# A minibinder against a Paraburkholderia immunity 8 family protein

Target, the immunity 8 family protein: MRAELKSVDSPDVDFETYWPEDEAFFSFPIALRIGPEGSNTSDIFQMTVCTPGWLSKQNAGKTAVLGENLLIVFSYNWPTIHSYLENRINRMMAEDWPALALKLSRFARWEFENYKIYVKSTPNGQPYVNGHLNIAP

Starting minibinder, 78 residues: REELINEAFRFIAERYEKAGILPPDLAEFLFRLMLRKLEREGLSEEELEEFFLRVRDFYRENGFDEQAEVVERFWRER

The site combined an exposed sheet, carrying target P29, A31, I44 and Q46, with two flanking regions. One was the acidic stretch from target D9 to D14, which included P11; the other presented target R109, E111 and F112. The binder's second helix laid F29, L30 and L33 across the sheet, while its first helix met target I44, E111 and F112.

All structures here were predicted, and every effect on binding was judged by computation rather than measured. Each step introduced substitutions into the best binder so far, called the template.

## The loop around target P11

Step 1 made R32→K and R36→K. Both arginines had rested against target P11, and binder R32 had formed a salt bridge with target D12. The variant ranked about level with the template, which was retained. The lysines reproduced these contacts, suggesting that neither position depended on arginine's guanidinium group.

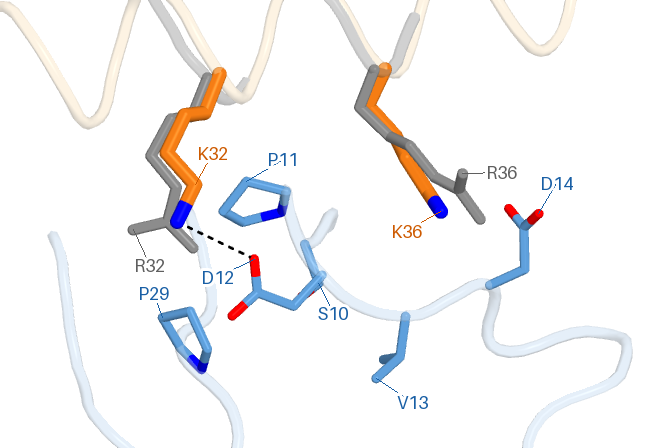
R32→K and R36→K, with old side chains in gray, new ones in orange, and target residues including P11 and D12 in blue. These views use one predicted model apiece and draw its polar contacts as dashes; a bond that most other predictions lack is treated as absent in the text.

Step 2 paired P24→E, at a position with no steady target contact, with R36→M, beside target P11. The modelled interface deteriorated. Methionine still touched the proline, while binder R40 exchanged its salt bridge to target D9 for contact with D14. These changes did not reveal which substitution was responsible.

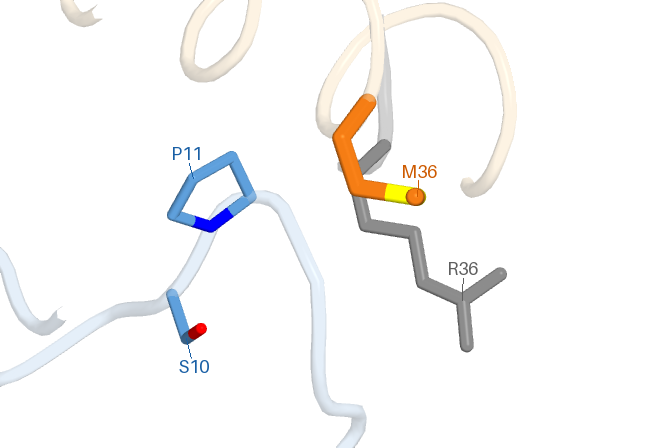
R36→M beside target S10 and P11.

Step 3 combined A19→G and R36→F, replacing residues that had touched target F112 and P11, respectively. This design ranked better and became the template. Glycine only grazed target F112 and Y115, but phenylalanine spread across target P11, D12, V13 and D14. Binder K18 gained a hydrogen bond to the target S42 backbone, and binder R40 traded its polar contacts with target D9, S10 and V13 for packing against D14. Broader coverage of the loop by a flat ring plausibly helped, although the glycine may have contributed.

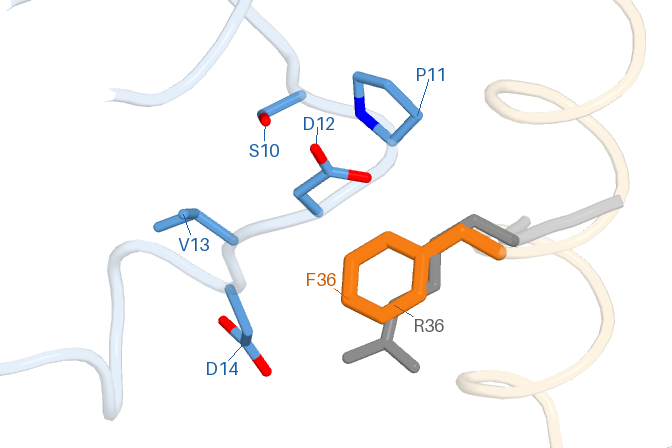
R36→F alongside the target loop from S10 to D14.

## The sheet and its E111 flank

Step 4 introduced F11→W, I21→V and F29→H. Binder F11 had touched target R33 and I44, binder I21 had reached target Y118, and binder F29 had sat among target P11, P29, A31 and Q46. The variant ranked far worse. It could not be placed reliably on the target, so no new contacts could be read. Putting a smaller, polar ring on the largely nonpolar patch beneath position 29 was one possible cause.

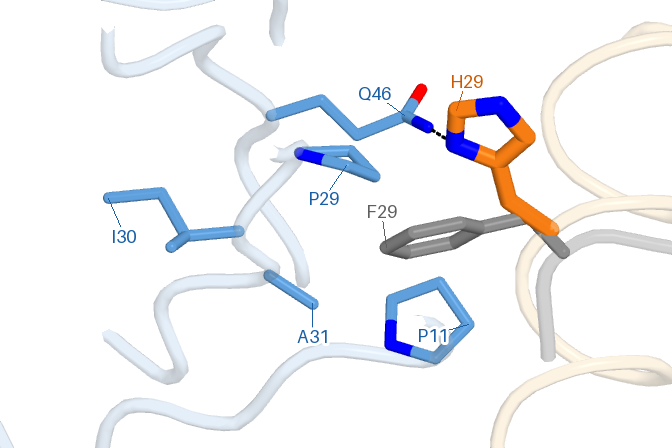
F29→H among target P11, P29, A31 and Q46.

Step 5 altered the loop between the binder's first two helices with I21→N and L22→H. The isoleucine had contacted target Y118, and the leucine target E111 and F112. The modelled interface improved, and both substitutions were carried forward. Asparagine made no lasting contact, whereas histidine lay against target E111 and hydrogen-bonded to it. A hydrogen-bond donor probably suited this carboxylate better than a hydrocarbon did, though the two substitutions were not separated.

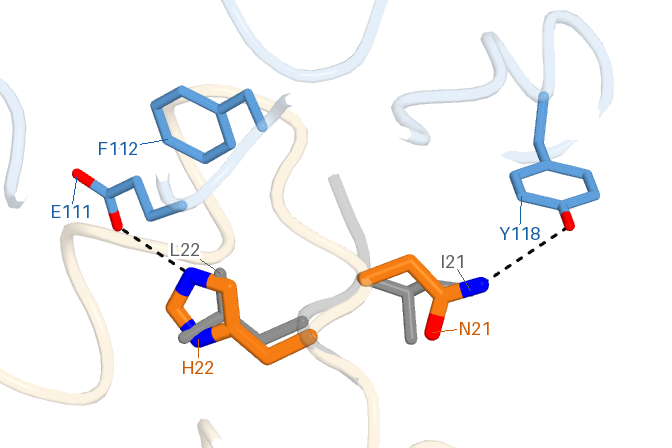
I21→N and L22→H near target E111, F112 and Y118, with the old binder superimposed on the new pose.

Step 6 tried D25→E and L26→V, where aspartate had paired with target R109 and leucine had leaned on target E111. The ranking hardly moved, and the template stood. Glutamate kept the salt bridge and added packing, while valine still reached target E111. A few contacts with the sheet were lost elsewhere, but both positions apparently tolerated a change in length.

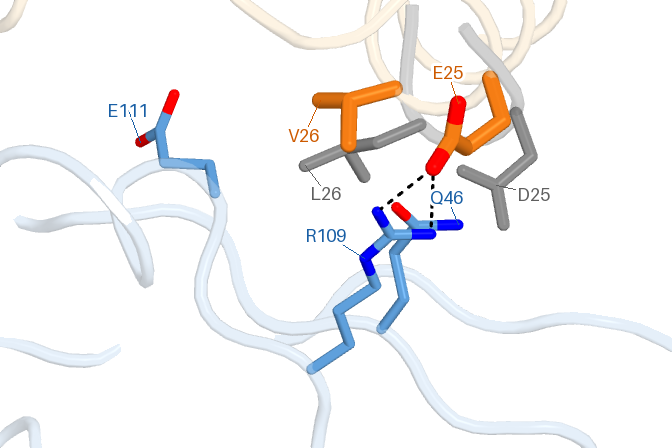
D25→E and L26→V beside target Q46, R109 and E111.

Step 7 brought together F11→T, P23→K and F29→Y. The phenylalanines had occupied the patches around target I44 and A31, respectively, and the proline had just brushed target R109. The modelled interface deteriorated sharply. The binder shifted, threonine lost target I44, and lysine lay near the like-charged target R109. Tyrosine hydrogen-bonded to the backbone of target I30 and A31, but binder L33 no longer touched that alanine. Lost packing and charge repulsion may together have outweighed the new bonds.

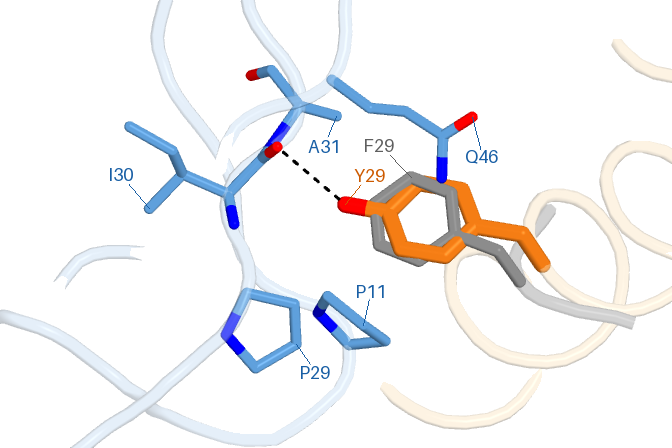
F29→Y with target P11, P29, I30, A31 and Q46.

Step 8 made F11→W, next to target R33 and I44, and L26→V, next to target E111. The result was comparable to the template and was not adopted. Tryptophan retained target I44 but not R33, and valine retained target E111. Since the larger ring was tolerated here, it seemed unlikely to explain step 4 by itself.

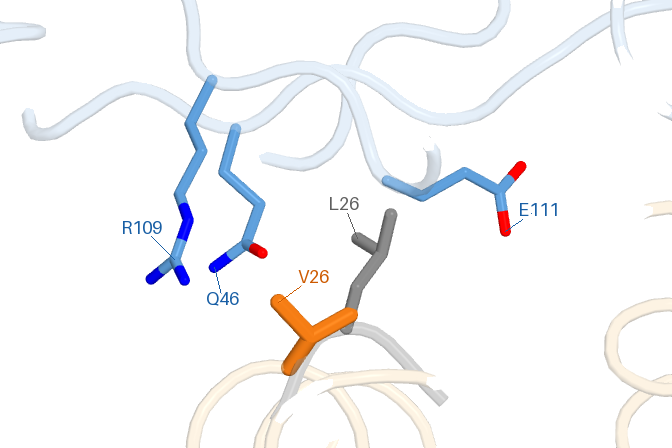
L26→V near target Q46, R109 and E111.

Step 9 comprised R15→K, L26→M and E61→M. The arginine had formed a salt bridge with target E111, touched I44 and hydrogen-bonded to the S42 backbone. The leucine had also met target E111, while the glutamate had no steady partner. With no clear change in rank, the template remained. Lysine preserved the salt bridge, perhaps the essential part of arginine's role. Binder M26 added target R109 and binder M61 reached target N134 and A136, possibly offsetting the lost hydrogen bonds to S42.

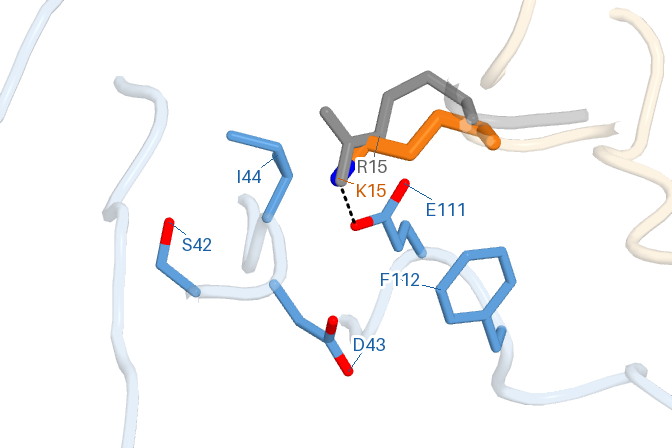
R15→K among target S42, I44, E111 and F112.

## The face of the binder's second helix

Step 10 introduced L26→K, F29→H and N62→G. The leucine had touched target E111 and the phenylalanine the patch around target A31; the asparagine had made no stable contact. The design ranked far worse, and the prediction offered no dependable binding arrangement. Sharing F29→H with step 4 strengthened the suspicion against that substitution without isolating it.

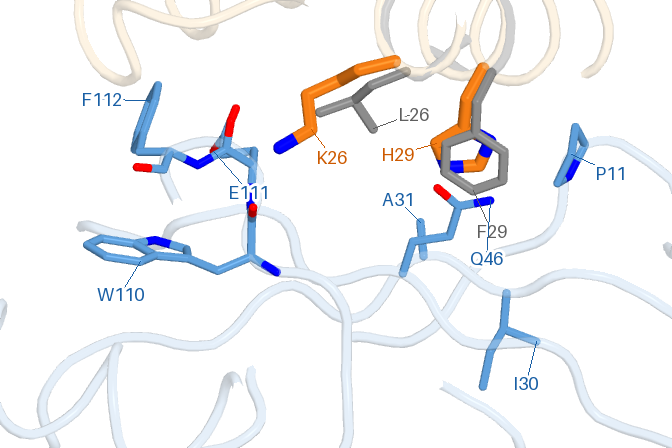
F29→H and L26→K near target P11, A31, Q46 and E111, with the variant superimposed on the template's pose.

Step 11 made R32→F and R40→N. In the template these arginines formed salt bridges with target D12 and D14, respectively, and the first also touched target P11. A large fall in rank followed, leaving the binder's placement uncertain. Removing both positive charges from beside the acidic loop was a likely reason.

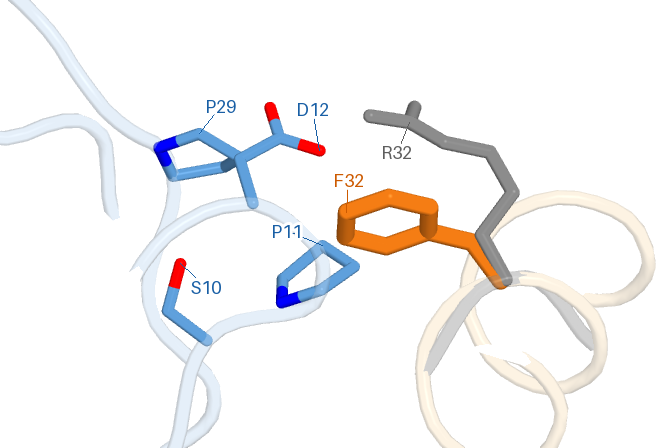
R32→F near target P11, D12 and P29, with the variant overlaid on the template's pose.

Step 12 combined F11→W, L33→E and N62→L. The phenylalanine had touched target R33 and I44, the leucine had covered target D9, S10, P11 and A31, and the asparagine had no regular partner. The variant ranked far worse and yielded no trustworthy complex. As tryptophan had been tolerated in step 8, suspicion fell mainly on the glutamate, which would put a charge against nonpolar surface and near target D9.

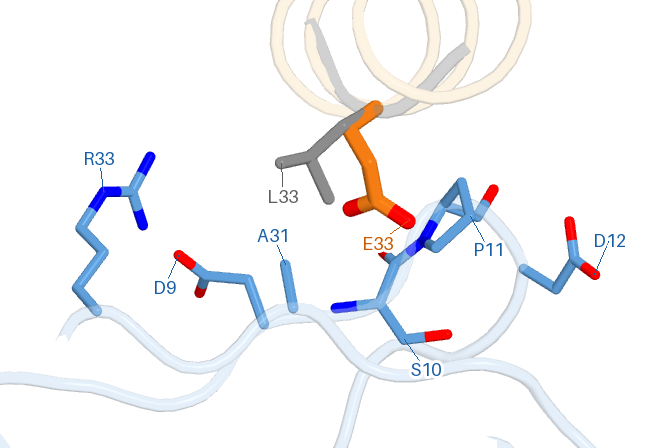
L33→E near target D9, S10, P11 and A31, with the variant overlaid on the template's pose.

Step 13 joined F29→Y, on the patch around target A31, to R54→L and F58→W, neither at a contacting position. The modelled interface deteriorated. Tyrosine again bonded to the backbone of target I30 and A31, and this time lost target P29. Its hydrogen bonds may not have repaid the cost of burying a hydroxyl, although indirect effects of the other substitutions remained possible.

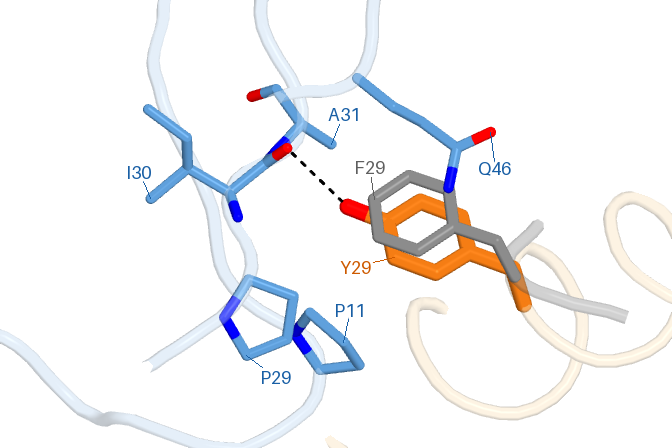
F29→Y beside target P11, P29, I30, A31 and Q46.

## The flanks and the helices behind them

Step 14 made R15→I, L26→F and F58→L. The arginine had engaged target S42, I44 and E111, the leucine target E111, and the phenylalanine nothing consistently. This variant ranked worse. Isoleucine only skimmed target E111 and F112, while the new phenylalanine spread over target I44, R109 and E111. The extra packing apparently failed to replace the lost salt bridge and hydrogen bond.

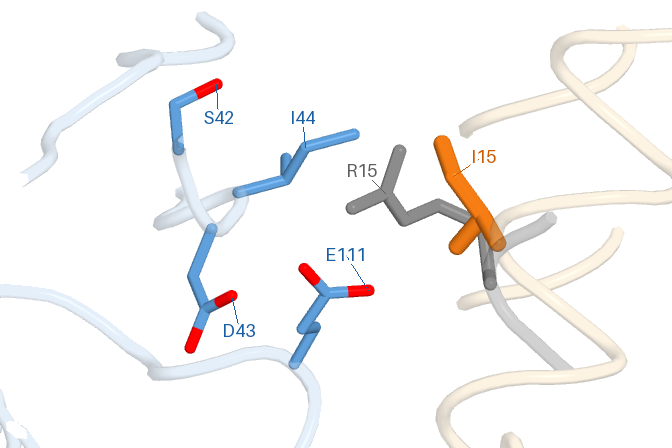
R15→I near target S42, D43, I44 and E111.

Step 15 placed L53→F and V71→L in the binder's third and fourth helices, at positions without steady target contacts. The ranking was essentially unchanged, so the template was kept. Although the binder shifted on the target, neither new side chain joined the interface, which may explain the indifference.

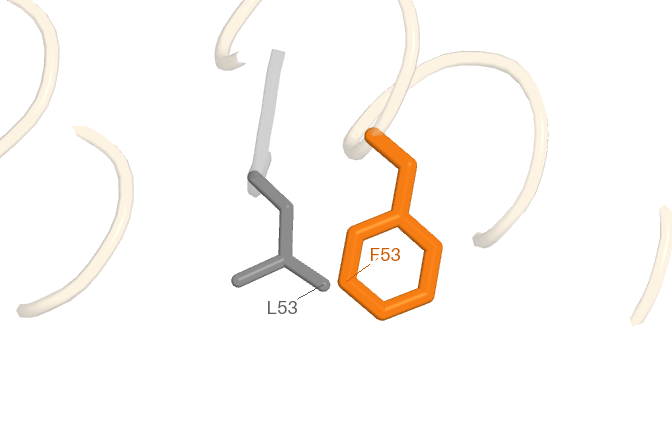
L53→F, with no target residue close enough to be drawn.

Step 16 combined K18→R with the reversions H22→L and F36→R. The lysine had engaged target S42, D43 and F112, the histidine target E111, and the phenylalanine target P11 through D14. The modelled interface deteriorated. Binder R18 kept target D43 and F112 but hydrogen-bonded to Y115 instead of S42. Leucine scarcely reached target E111, and binder R36 touched only target P11. The result fitted the proposed benefits of histidine and phenylalanine, without apportioning the loss.

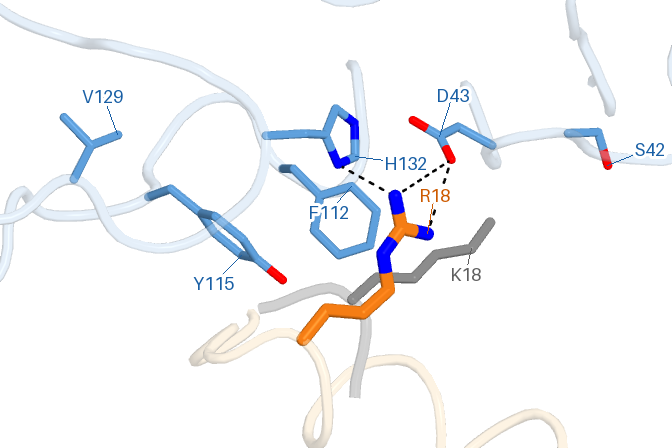
K18→R among target S42, D43, F112 and Y115.

Step 17 introduced R1→N, L26→V and E41→N. Of the old residues, only the leucine had made a steady contact, with target E111. The design ranked better and became the template. Valine kept that contact, and neither asparagine acquired one. The contacts did not explain the gain, particularly as variants carrying L26→V had been neutral in steps 6 and 8.

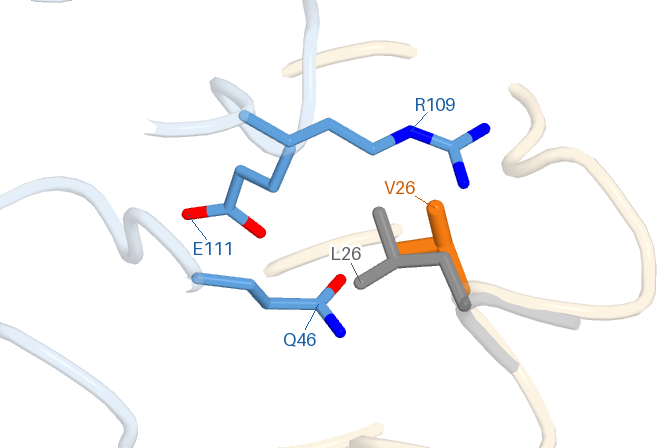
L26→V alongside target Q46, R109 and E111.

Step 18 paired G19→K, where glycine had lightly touched target F112 and Y115, with F36→E, where the ring had covered target P11 through D14. The modelled interface deteriorated greatly. Lysine lay against both target aromatics, but glutamate retained only target P11. Reduced coverage and repulsion from target D12 and D14 offered a plausible explanation, though a penalty from the lysine could not be excluded.

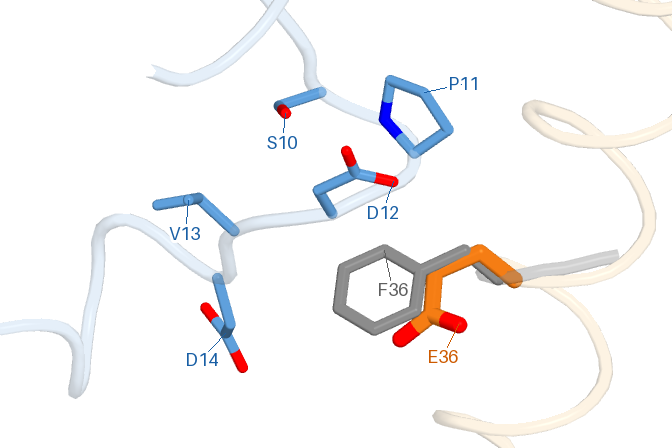
F36→E beside the target loop from S10 to D14.

## The interface as a whole

The best design, from step 17, was: NEELINEAFRFIAERYEKGGNHPPDVAEFLFRLMLFKLERNGLSEEELEEFFLRVRDFYRENGFDEQAEVVERFWRER

It carried R1→N, A19→G, I21→N, L22→H, L26→V, R36→F and E41→N. It ranked far better than the starting binder, and its interface was predicted with confidence.

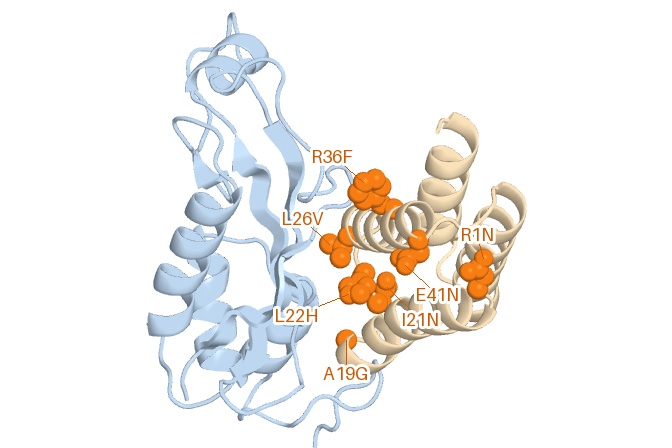
The final complex, with the target in pale blue, the binder in pale orange, and side chains that differ from the start as orange spheres.

The predictions favored a nonpolar center: binder F29 and L33 over target P11 and A31, and binder F11 and the never-varied L30 on target I44. Position 11 accepted tryptophan as well as phenylalanine. Along the acidic loop, they favored an aromatic ring at binder position 36 between positive residues at 32 and 40, which paired with target D12 and D14.

On the other flank, the preferred designs met target E111 with a positive side chain at binder position 15 and a hydrogen-bonding histidine at 22. Binder K18 paired with target D43, and either acid at binder position 25 with target R109. Position 26 accommodated leucine, valine or methionine.

Although drawn from combined substitutions, the predictions argued against histidine or tyrosine at binder position 29, acids at 33 or 36, a small polar residue at 11, a positive charge beside target R109, and removing the charges at binder position 15 or at 32 and 40 together.